# Binder mutations at the interface with UPF0225 protein SAMN05421806_103366

The target was UPF0225 protein SAMN05421806_103366, from Actinomycetes.

Target sequence: MSRRPKRRAQQPAAQRTPAPPVTAASPCPCGRGNPYGECCGRLHSGAEKAAAPEELMRSRYAAFVVRDEPYLLRTWHPDTRPPGVDFSPGLRWTGLEIEATSEGTAFHGTGTVTFRARYIDAGVLGELHERSRFERVDGAWVYVDGDFLD

Starting binder sequence: QLGEELIKEFKDYLEELAEAGNFYDPQLIAAKAYMLMKELLSKIKDEKEKEKVKKEFEKEFKKKEKEVNKARQ

Computed backbone of the complex, before any changes:
Amino acid sequence: MSRRPKRRAQQPAAQRTPAPPVTAASPCPCGRGNPYGECCGRLHSGAEKAAAPEELMRSRYAAFVVRDEPYLLRTWHPDTRPPGVDFSPGLRWTGLEIEATSEGTAFHGTGTVTFRARYIDAGVLGELHERSRFERVDGAWVYVDGDFLD
Amino acid sequence: QLGEELIKEFKDYLEELAEAGNFYDPQLIAAKAYMLMKELLSKIKDEKEKEKVKKEFEKEFKKKEKEVNKARQ
């Protein structure tokens, strides 16, 4: 569990009610329009593994929304994996757009996904625009790291 | 000169976030770093210099991530 020192960072008090939990019947946070249980929830439960970097990227975005730390850690490359993942209560992801993919087929050991993720943090809108890199480790796709895009 | 000042400002911000424990939330920290990077880059008019400084920001961010992850182990 992360400790958040209050020394310097501006952390305005967020006026929030908790978001309703995502259930199997809820629209999947990844934005494909399918129910969560039939979409990213299949991957989160361990029933299936992501077939390609794009599917993995969507499932990891959804895992940040539903705060599934075990899924995030097990789909992280061992060399870049953090010791744990905390989830800020003041940050809410509001959309994901996949812009491009490269490589990542059944014949590749690597691949990339370019995306925009939009969020609200303490009432302030923002985005993250990134090209994420993925690799196969023991036959499964995992996230490695990424570059910021303009 | 301007680029060096902006890189120092970015590094100082990353240090503040690390001291606040923000690097434990990887998606939050990536978003905060990205947004500051965009703000600081908007102060650079020359596109070639902007790209050079952007690469330095990415380098510093990944370096800080590694430092924090190592220290947490």
């Amino acid at each position: 569990m992360s400790r958040r020192p209050k020394r310097r960072a501006q952390q305005p008090a967020a006026q929030r009610t908790p978001a309703p939990p995502v259930t199997a019947a809820s629209p999947c946070p990844c934005g494909r329009g399918n129910p969560y249980g039939e979409c990213c929830g299949r991957l989160h439960s361990g029933a299936e593994k992501a077939a390609a970097p794009e599917e993995l990227m969507r499932s990891r975005y959804a895992a940040f929304v539903v705060r599934d730390e075990p899924y995030l850690l097990r789909t992280w490359h061992p060399d870049t994996r953090p010791p744990g993942v905390d989830f800020s209560p003041g940050l809410r992801w509001t959309g994901l757009e996949i812009e491009a993919t490269s490589e990542g087929t059944a014949f590749h050991g690597t691949g990339t996904v370019t995306f925009r993720a939009r969020y609200i943090d303490a009432g302030v809108l923002g985005e993250l625009h990134e090209r994420s890199r993925f690799e196969r480790v023991d036959g499964a796709w995992v996230y490695v790291d990424g570059d910021f895009l303009d | 000169q301007l680029g060096e000042e902006l890189i120092k400002e970015f590094k100082d911000y990353l240090e503040e976030l690390a001291e606040a424990g923000n690097f434990y939330d990887p998606q939050l920290i990536a978003a905060k770093a990205y947004m500051l990077m965009k703000e600081l880059l908007s102060k650079i008019k020359d596109e070639k210099e902007k790209e050079k400084v952007k690469k330095e920001f990415e380098k510093e961010f990944k370096k800080k991530e590694k430092e924090v992850n190592k220290a947490r182990q």

All structures and binding effects were predicted by computation, not measured.

## Binder helices 1 and 2

Round 1 changed glutamate 19 to glutamine in binder helix 1, where the glutamate had no lasting contact with the target. Predicted binding, given this mutation, dropped sharply relative to the starting design. The variant could not be placed reliably on the target, a result the contacts did not explain.

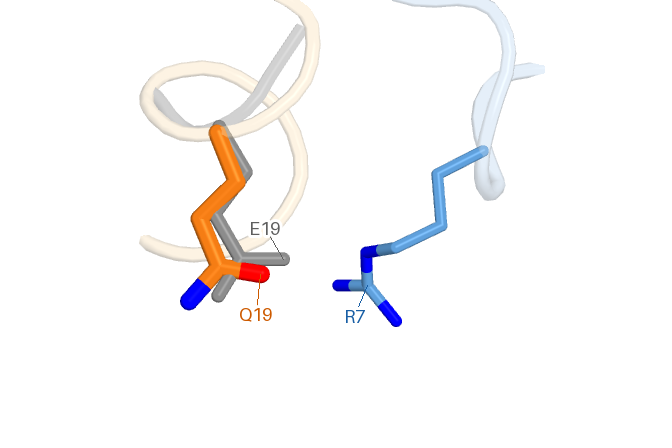
Glutamate 19 to glutamine, overlaid on the earlier pose near target Arg7, with the old side chain gray, the new one orange and the target blue. Each close-up shows one of several predicted models, with close polar atoms joined by dashes; the text follows the consensus of the predictions, so the two can differ.

Round 2 changed proline 26 to tyrosine at the start of helix 2, where the proline rested against target Trp76 and Val85. The mutation was predicted to be strongly unfavorable. No dependable binding arrangement emerged. Proline's compact ring may both fit this nonpolar patch and help start the helix.

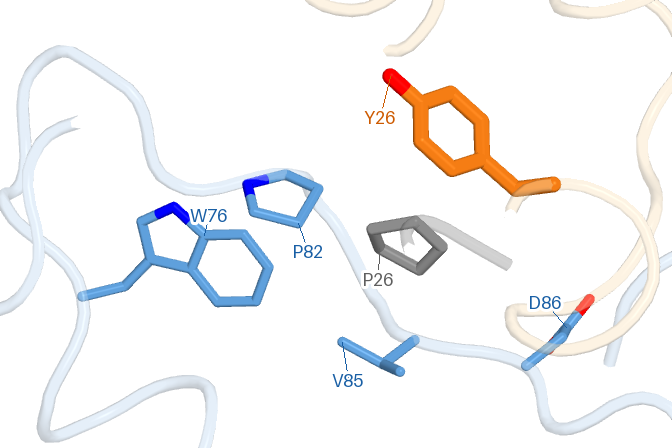
Proline 26 to tyrosine, overlaid on the earlier pose with target Trp76, Pro82, Val85 and Asp86.

Round 3 changed leucine 6 to isoleucine, at a helix 1 position without persistent target contacts. Bearing this substitution, the binder was predicted to bind far less strongly. Its placement was uncertain. Isoleucine branches closer to the backbone and may have disturbed the binder's own fold.

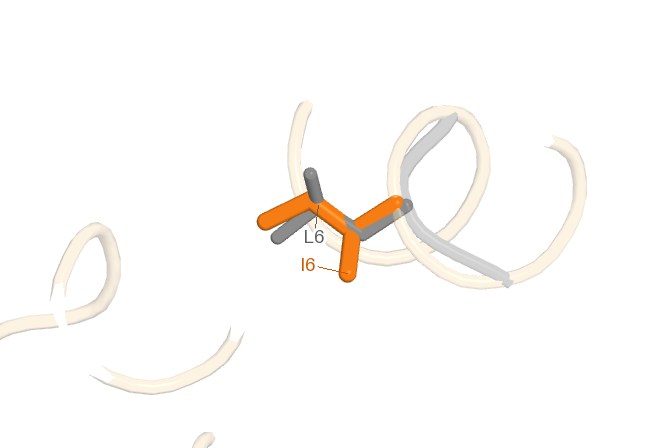
Leucine 6 to isoleucine, overlaid on the earlier pose, with no target residue near enough to draw.

Round 4 changed alanine 33 to serine in helix 2, where the alanine lay against target Phe148. With serine introduced, computed affinity fell steeply. No reliable complex was obtained, perhaps because a hydroxyl is costly to bury against an aromatic ring. The starting design remained the best design so far.

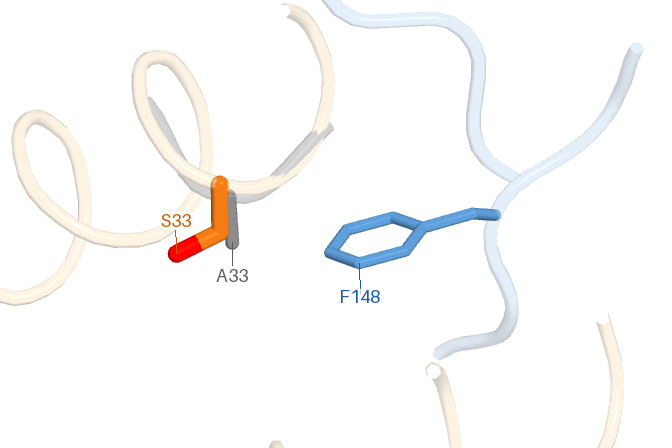
Alanine 33 to serine, overlaid on the earlier pose beside target Phe148.

## Binder helix 2 and the loop leading into it

Round 5 changed aspartate 25 to lysine. This loop aspartate touched target Asp86 and Phe87 and hydrogen-bonded to the backbone of target Ser88. Modelled binding, given the lysine, dropped sharply. The binder's position was unresolved. Lysine cannot accept a hydrogen bond as aspartate does, so the loop may have lost an anchor.

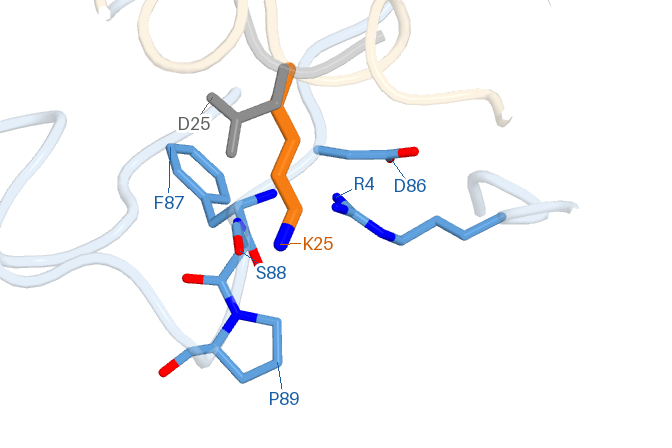
Aspartate 25 to lysine, overlaid on the earlier pose with target Arg4, Asp86, Phe87, Ser88 and Pro89.

Round 6 changed tyrosine 24 to proline. The tyrosine lay against target Asp86, and their backbones shared a hydrogen bond. The predicted effect was unfavorable. The binder adopted a different pose, with Pro24 against target Leu91 and Tyr119. Proline restricts the backbone and lacks an amide hydrogen, either of which could have prevented the original pairing.

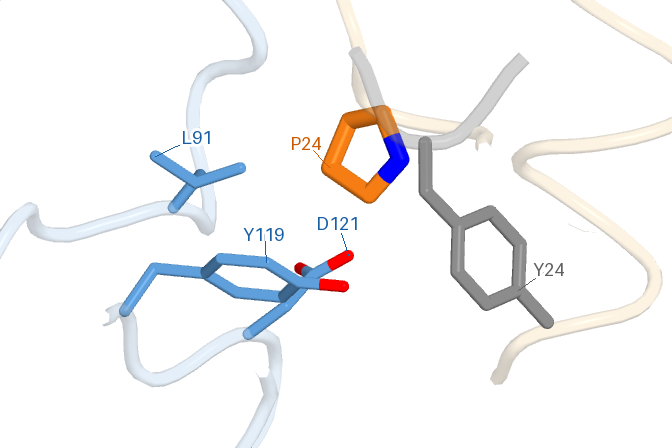
Tyrosine 24 to proline, with the old binder overlaid on the new pose near target Leu91, Tyr119 and Asp121.

Round 7 changed tyrosine 34 to threonine in helix 2. The tyrosine contacted target Glu127, Leu128, His129 and Phe148 and hydrogen-bonded to the Leu149 backbone. Bearing threonine, the binder was expected to bind less strongly. Thr34 only grazed target Glu127, Leu128 and Phe148, and was probably too short to fill the site. Binder Ala30 replaced Ala33 against target Phe148, while binder Met35 left target Gly126 and binder Lys38 lost its salt bridge to target Glu127.

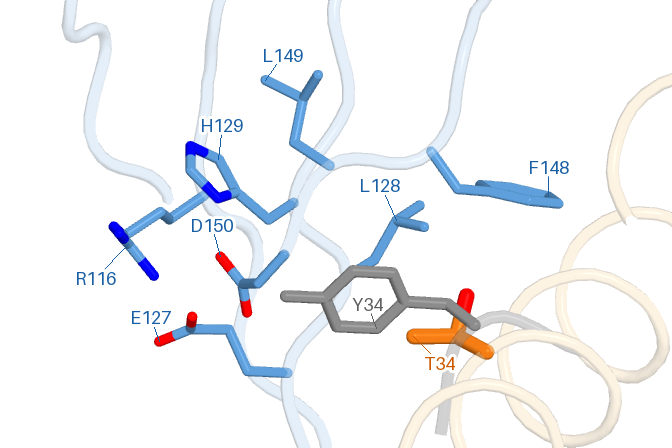
Tyrosine 34 to threonine, with target Arg116, Glu127, Leu128, His129, Phe148, Leu149 and Asp150.

Round 8 combined aspartate 25 to asparagine with proline 26 to isoleucine. The aspartate had engaged target Asp86 through Ser88, and the proline target Trp76 and Val85. With both introduced, predicted affinity fell steeply. No trustworthy pose emerged, and the loss could not be assigned to either mutation. The starting design was retained.

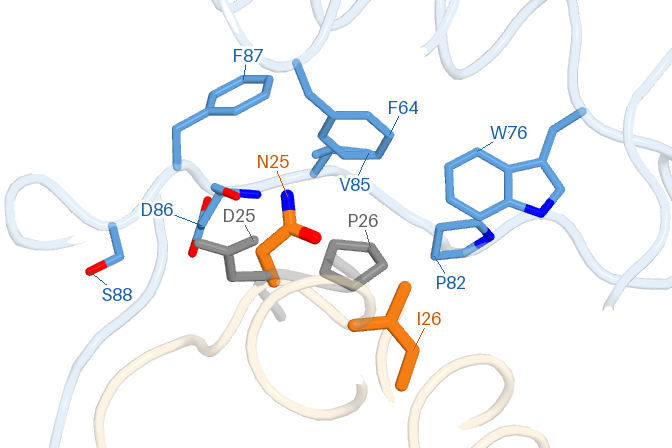
Aspartate 25 to asparagine and proline 26 to isoleucine, overlaid on the earlier pose with target residues including Trp76, Val85, Asp86 and Ser88.

Round 9 changed tyrosine 24 to histidine, at the loop position paired with target Asp86. Predicted binding, given the histidine, rose. His24 preserved the backbone pairing and packing and added a hydrogen bond to Asp86, which probably secured the loop. This variant became the best design so far.

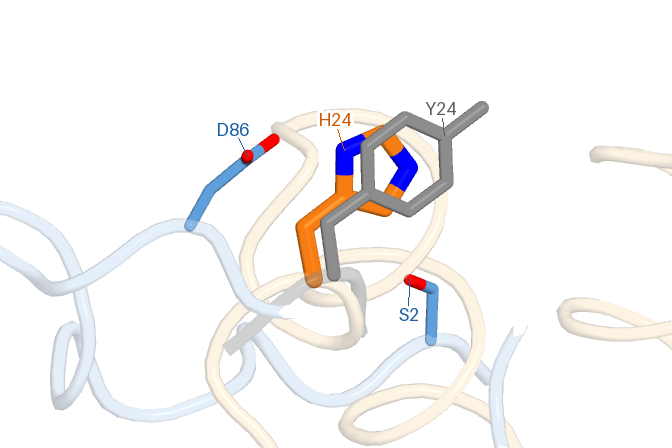
Tyrosine 24 to histidine, with target Ser2 and Asp86.

Round 10 changed asparagine 22 to leucine, at a loop position with no sustained target contact. The mutation was predicted to have essentially no effect. Leucine likewise found no stable partner on the target, and it was not kept in this round.

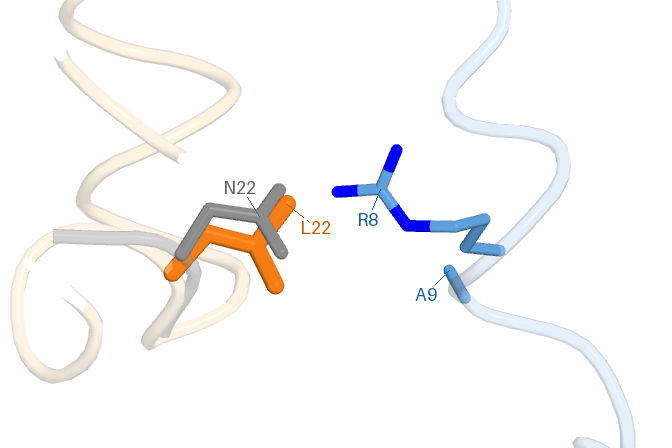
Asparagine 22 to leucine, with target Arg8 and Ala9.

## Binder helix 3 and the helix 1 flank

Round 11 changed glutamate 65 to arginine in helix 3, where the glutamate made no consistent target contact. Bearing arginine, the binder was predicted to bind more strongly. Arg65 formed a salt bridge with target Asp145, suggesting that a long, positive side chain suited this acidic stretch. The mutation was carried forward with His24.

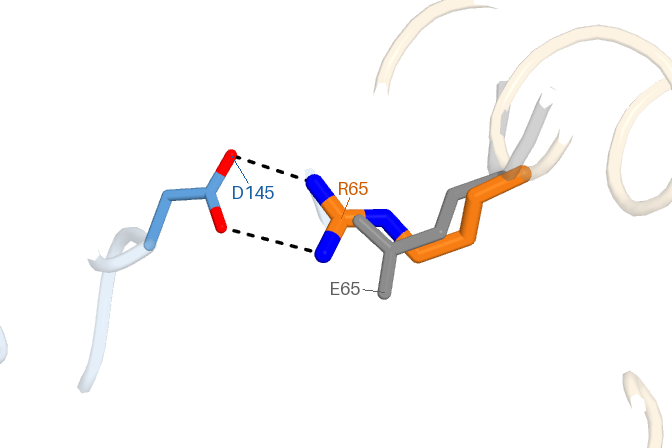
Glutamate 65 to arginine, with target Asp145.

Round 12 combined leucine 17 to alanine, in helix 1, with asparagine 22 to leucine. Binder Leu17 had rested on target Ala9, which binder Asn22 only brushed. With both introduced, computed affinity rose. Neither new residue held a target contact, and a hydrogen bond between binder Tyr34 and target Glu127 disappeared, so the contacts did not explain the gain. Leu22 had been neutral in an earlier background, but Ala17 was never tested alone. Both entered the best design so far.

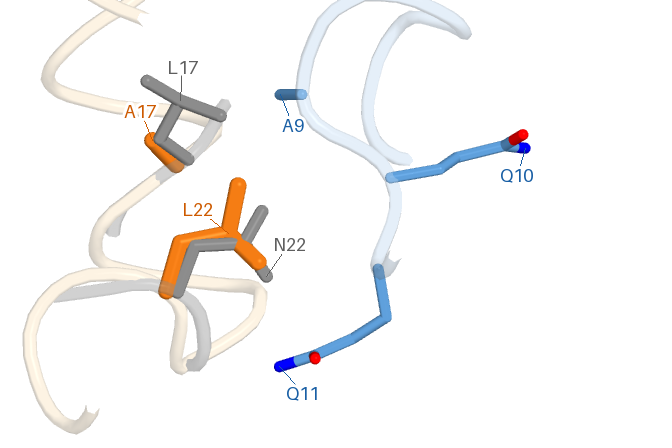
Leucine 17 to alanine and asparagine 22 to leucine, with target Ala9, Gln10 and Gln11.

## The contact faces of binder helices 2 and 3

Round 13 changed tyrosine 34 to serine, replacing the side chain that spanned target Glu127, Leu128, His129 and Phe148 and bonded to the Leu149 backbone. Modelled binding, given the serine, dropped sharply. The pose shifted, leaving Ser34 in faint contact with target Asp121. Binder Gln27 reached target Leu128, but binder Met35 left target Gly126 and Glu127, and binder Lys54 left target Asp150. The ring had probably helped hold helix 2 in position.

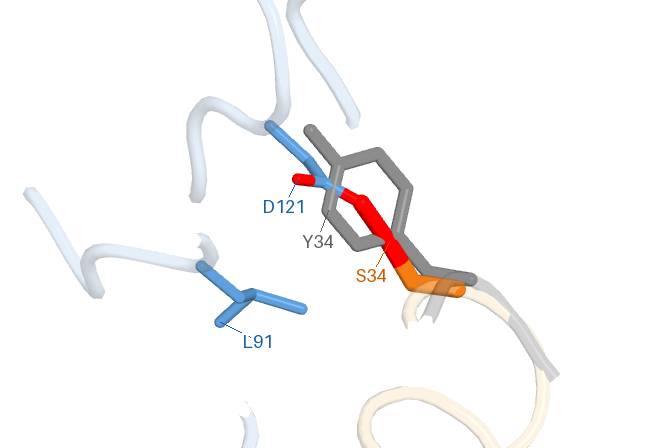
Tyrosine 34 to serine, with the old binder overlaid on the new pose near target Leu91 and Asp121.

Round 14 changed asparagine 69 to glycine in helix 3, where the asparagine sat against target Pro82 and Pro83. The prediction was unfavorable. Gly69 kept only a marginal contact with Pro83. Removing the side chain likely cost packing and may also have loosened the helix.

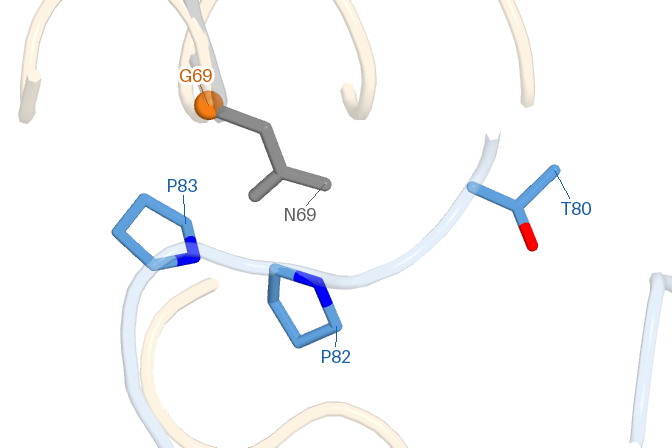
Asparagine 69 to glycine, with target Thr80, Pro82 and Pro83.

Round 15 changed tyrosine 34 to isoleucine, at the position bridging the target segments around Leu128 and Phe148. Bearing isoleucine, the binder was predicted to bind far less strongly. Ile34 still touched both residues, but not target Glu127 or His129, and the hydrogen bond to target Leu149 was gone. Binder Ala30, Ala33 and Met35 also lost contact with target Leu128, Phe148 and Gly126, respectively. Hydrophobicity alone apparently could not replace tyrosine's reach, flat shape and hydroxyl.

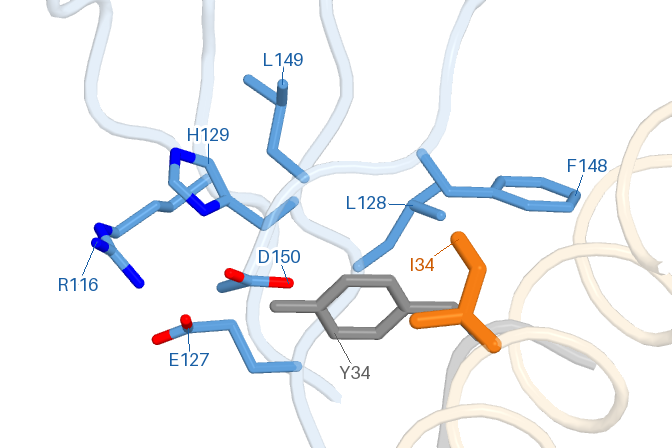
Tyrosine 34 to isoleucine, with target Arg116, Glu127, Leu128, His129, Phe148, Leu149 and Asp150.

Round 16 changed alanine 31 to methionine in helix 2, where the alanine faced target Tyr119. With methionine introduced, predicted affinity fell steeply. Met31 touched target Tyr119 and Asp121, binder Tyr13 and Glu39 engaged target Arg7, and binder Asp25 gained contact with target Phe87. However, binder His24 lost a hydrogen bond to target Asp86, and binder Ala30 and Met35 parted from target Leu128 and Gly126. The longer side chain may have kept the helix from seating closely.

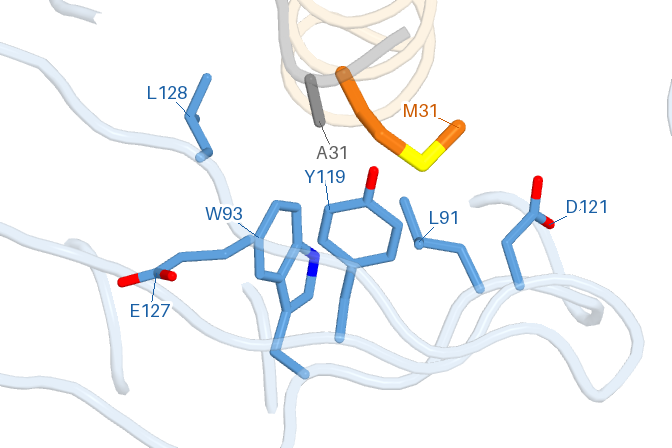
Alanine 31 to methionine, with target Leu91, Trp93, Tyr119, Asp121, Glu127 and Leu128.

Round 17 changed alanine 31 to asparagine, again replacing the methyl group against target Tyr119. The computed effect was strongly unfavorable. Asn31 still touched Tyr119, but the binder shifted, and its His24, Ala30 and Met35 lost the same interactions as with methionine. Shared losses with polar and nonpolar replacements pointed to size as the likely cause. None of the mutations from rounds 13 to 17 was kept.

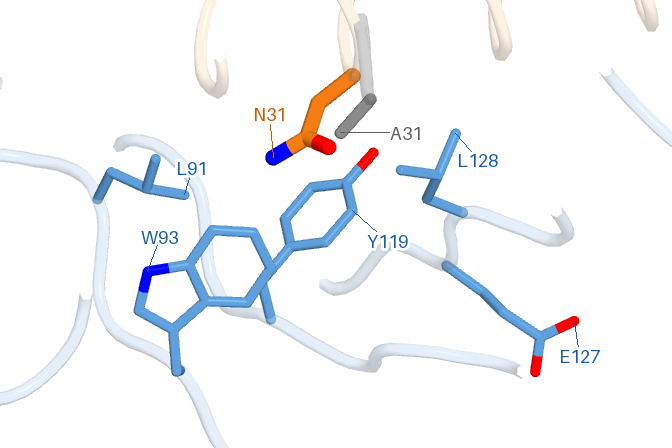
Alanine 31 to asparagine, with target Leu91, Trp93, Tyr119, Glu127 and Leu128.

## The interface as a whole

The best design overall came from round 12 and carried leucine 17 to alanine, asparagine 22 to leucine, tyrosine 24 to histidine and glutamate 65 to arginine. It was predicted to bind far better than the starting design, with a confidently modelled interface.

Final binder sequence: QLGEELIKEFKDYLEEAAEAGLFHDPQLIAAKAYMLMKELLSKIKDEKEKEKVKKEFEKEFKKKRKEVNKARQ

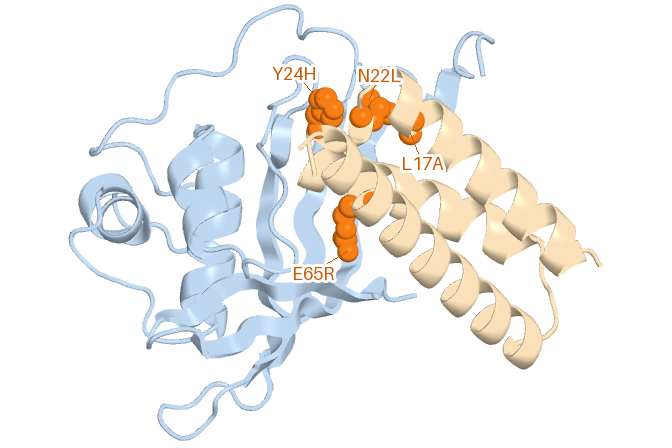
The final complex, with the target pale blue, the binder pale orange and the side chains that differ from the start as orange spheres.

In binder helix 2, the predictions favored tyrosine at position 34, bridging the target segments around Leu128 and Phe148, and small alanines at 31 and 33 against target Tyr119 and Phe148. Around the start of that helix, they favored histidine at 24 to hydrogen-bond with target Asp86, aspartate at 25 for the target Ser88 backbone, and proline at 26 against target Trp76 and Val85. In helix 3, they favored arginine at 65 opposite target Asp145, and asparagine over glycine at 69. Binder Lys32, Lys38 and Lys62 also paired with acidic target residues, although these positions were not varied.

The predictions argued against shorter, nonaromatic residues at binder position 34, added bulk at 31, a hydroxyl at 33, proline at 24, charge reversal at 25 and a large ring at 26. Away from the interface, they favored Ala17 together with Leu22, and keeping Leu6 and Glu19, where even conservative mutations carried large predicted costs.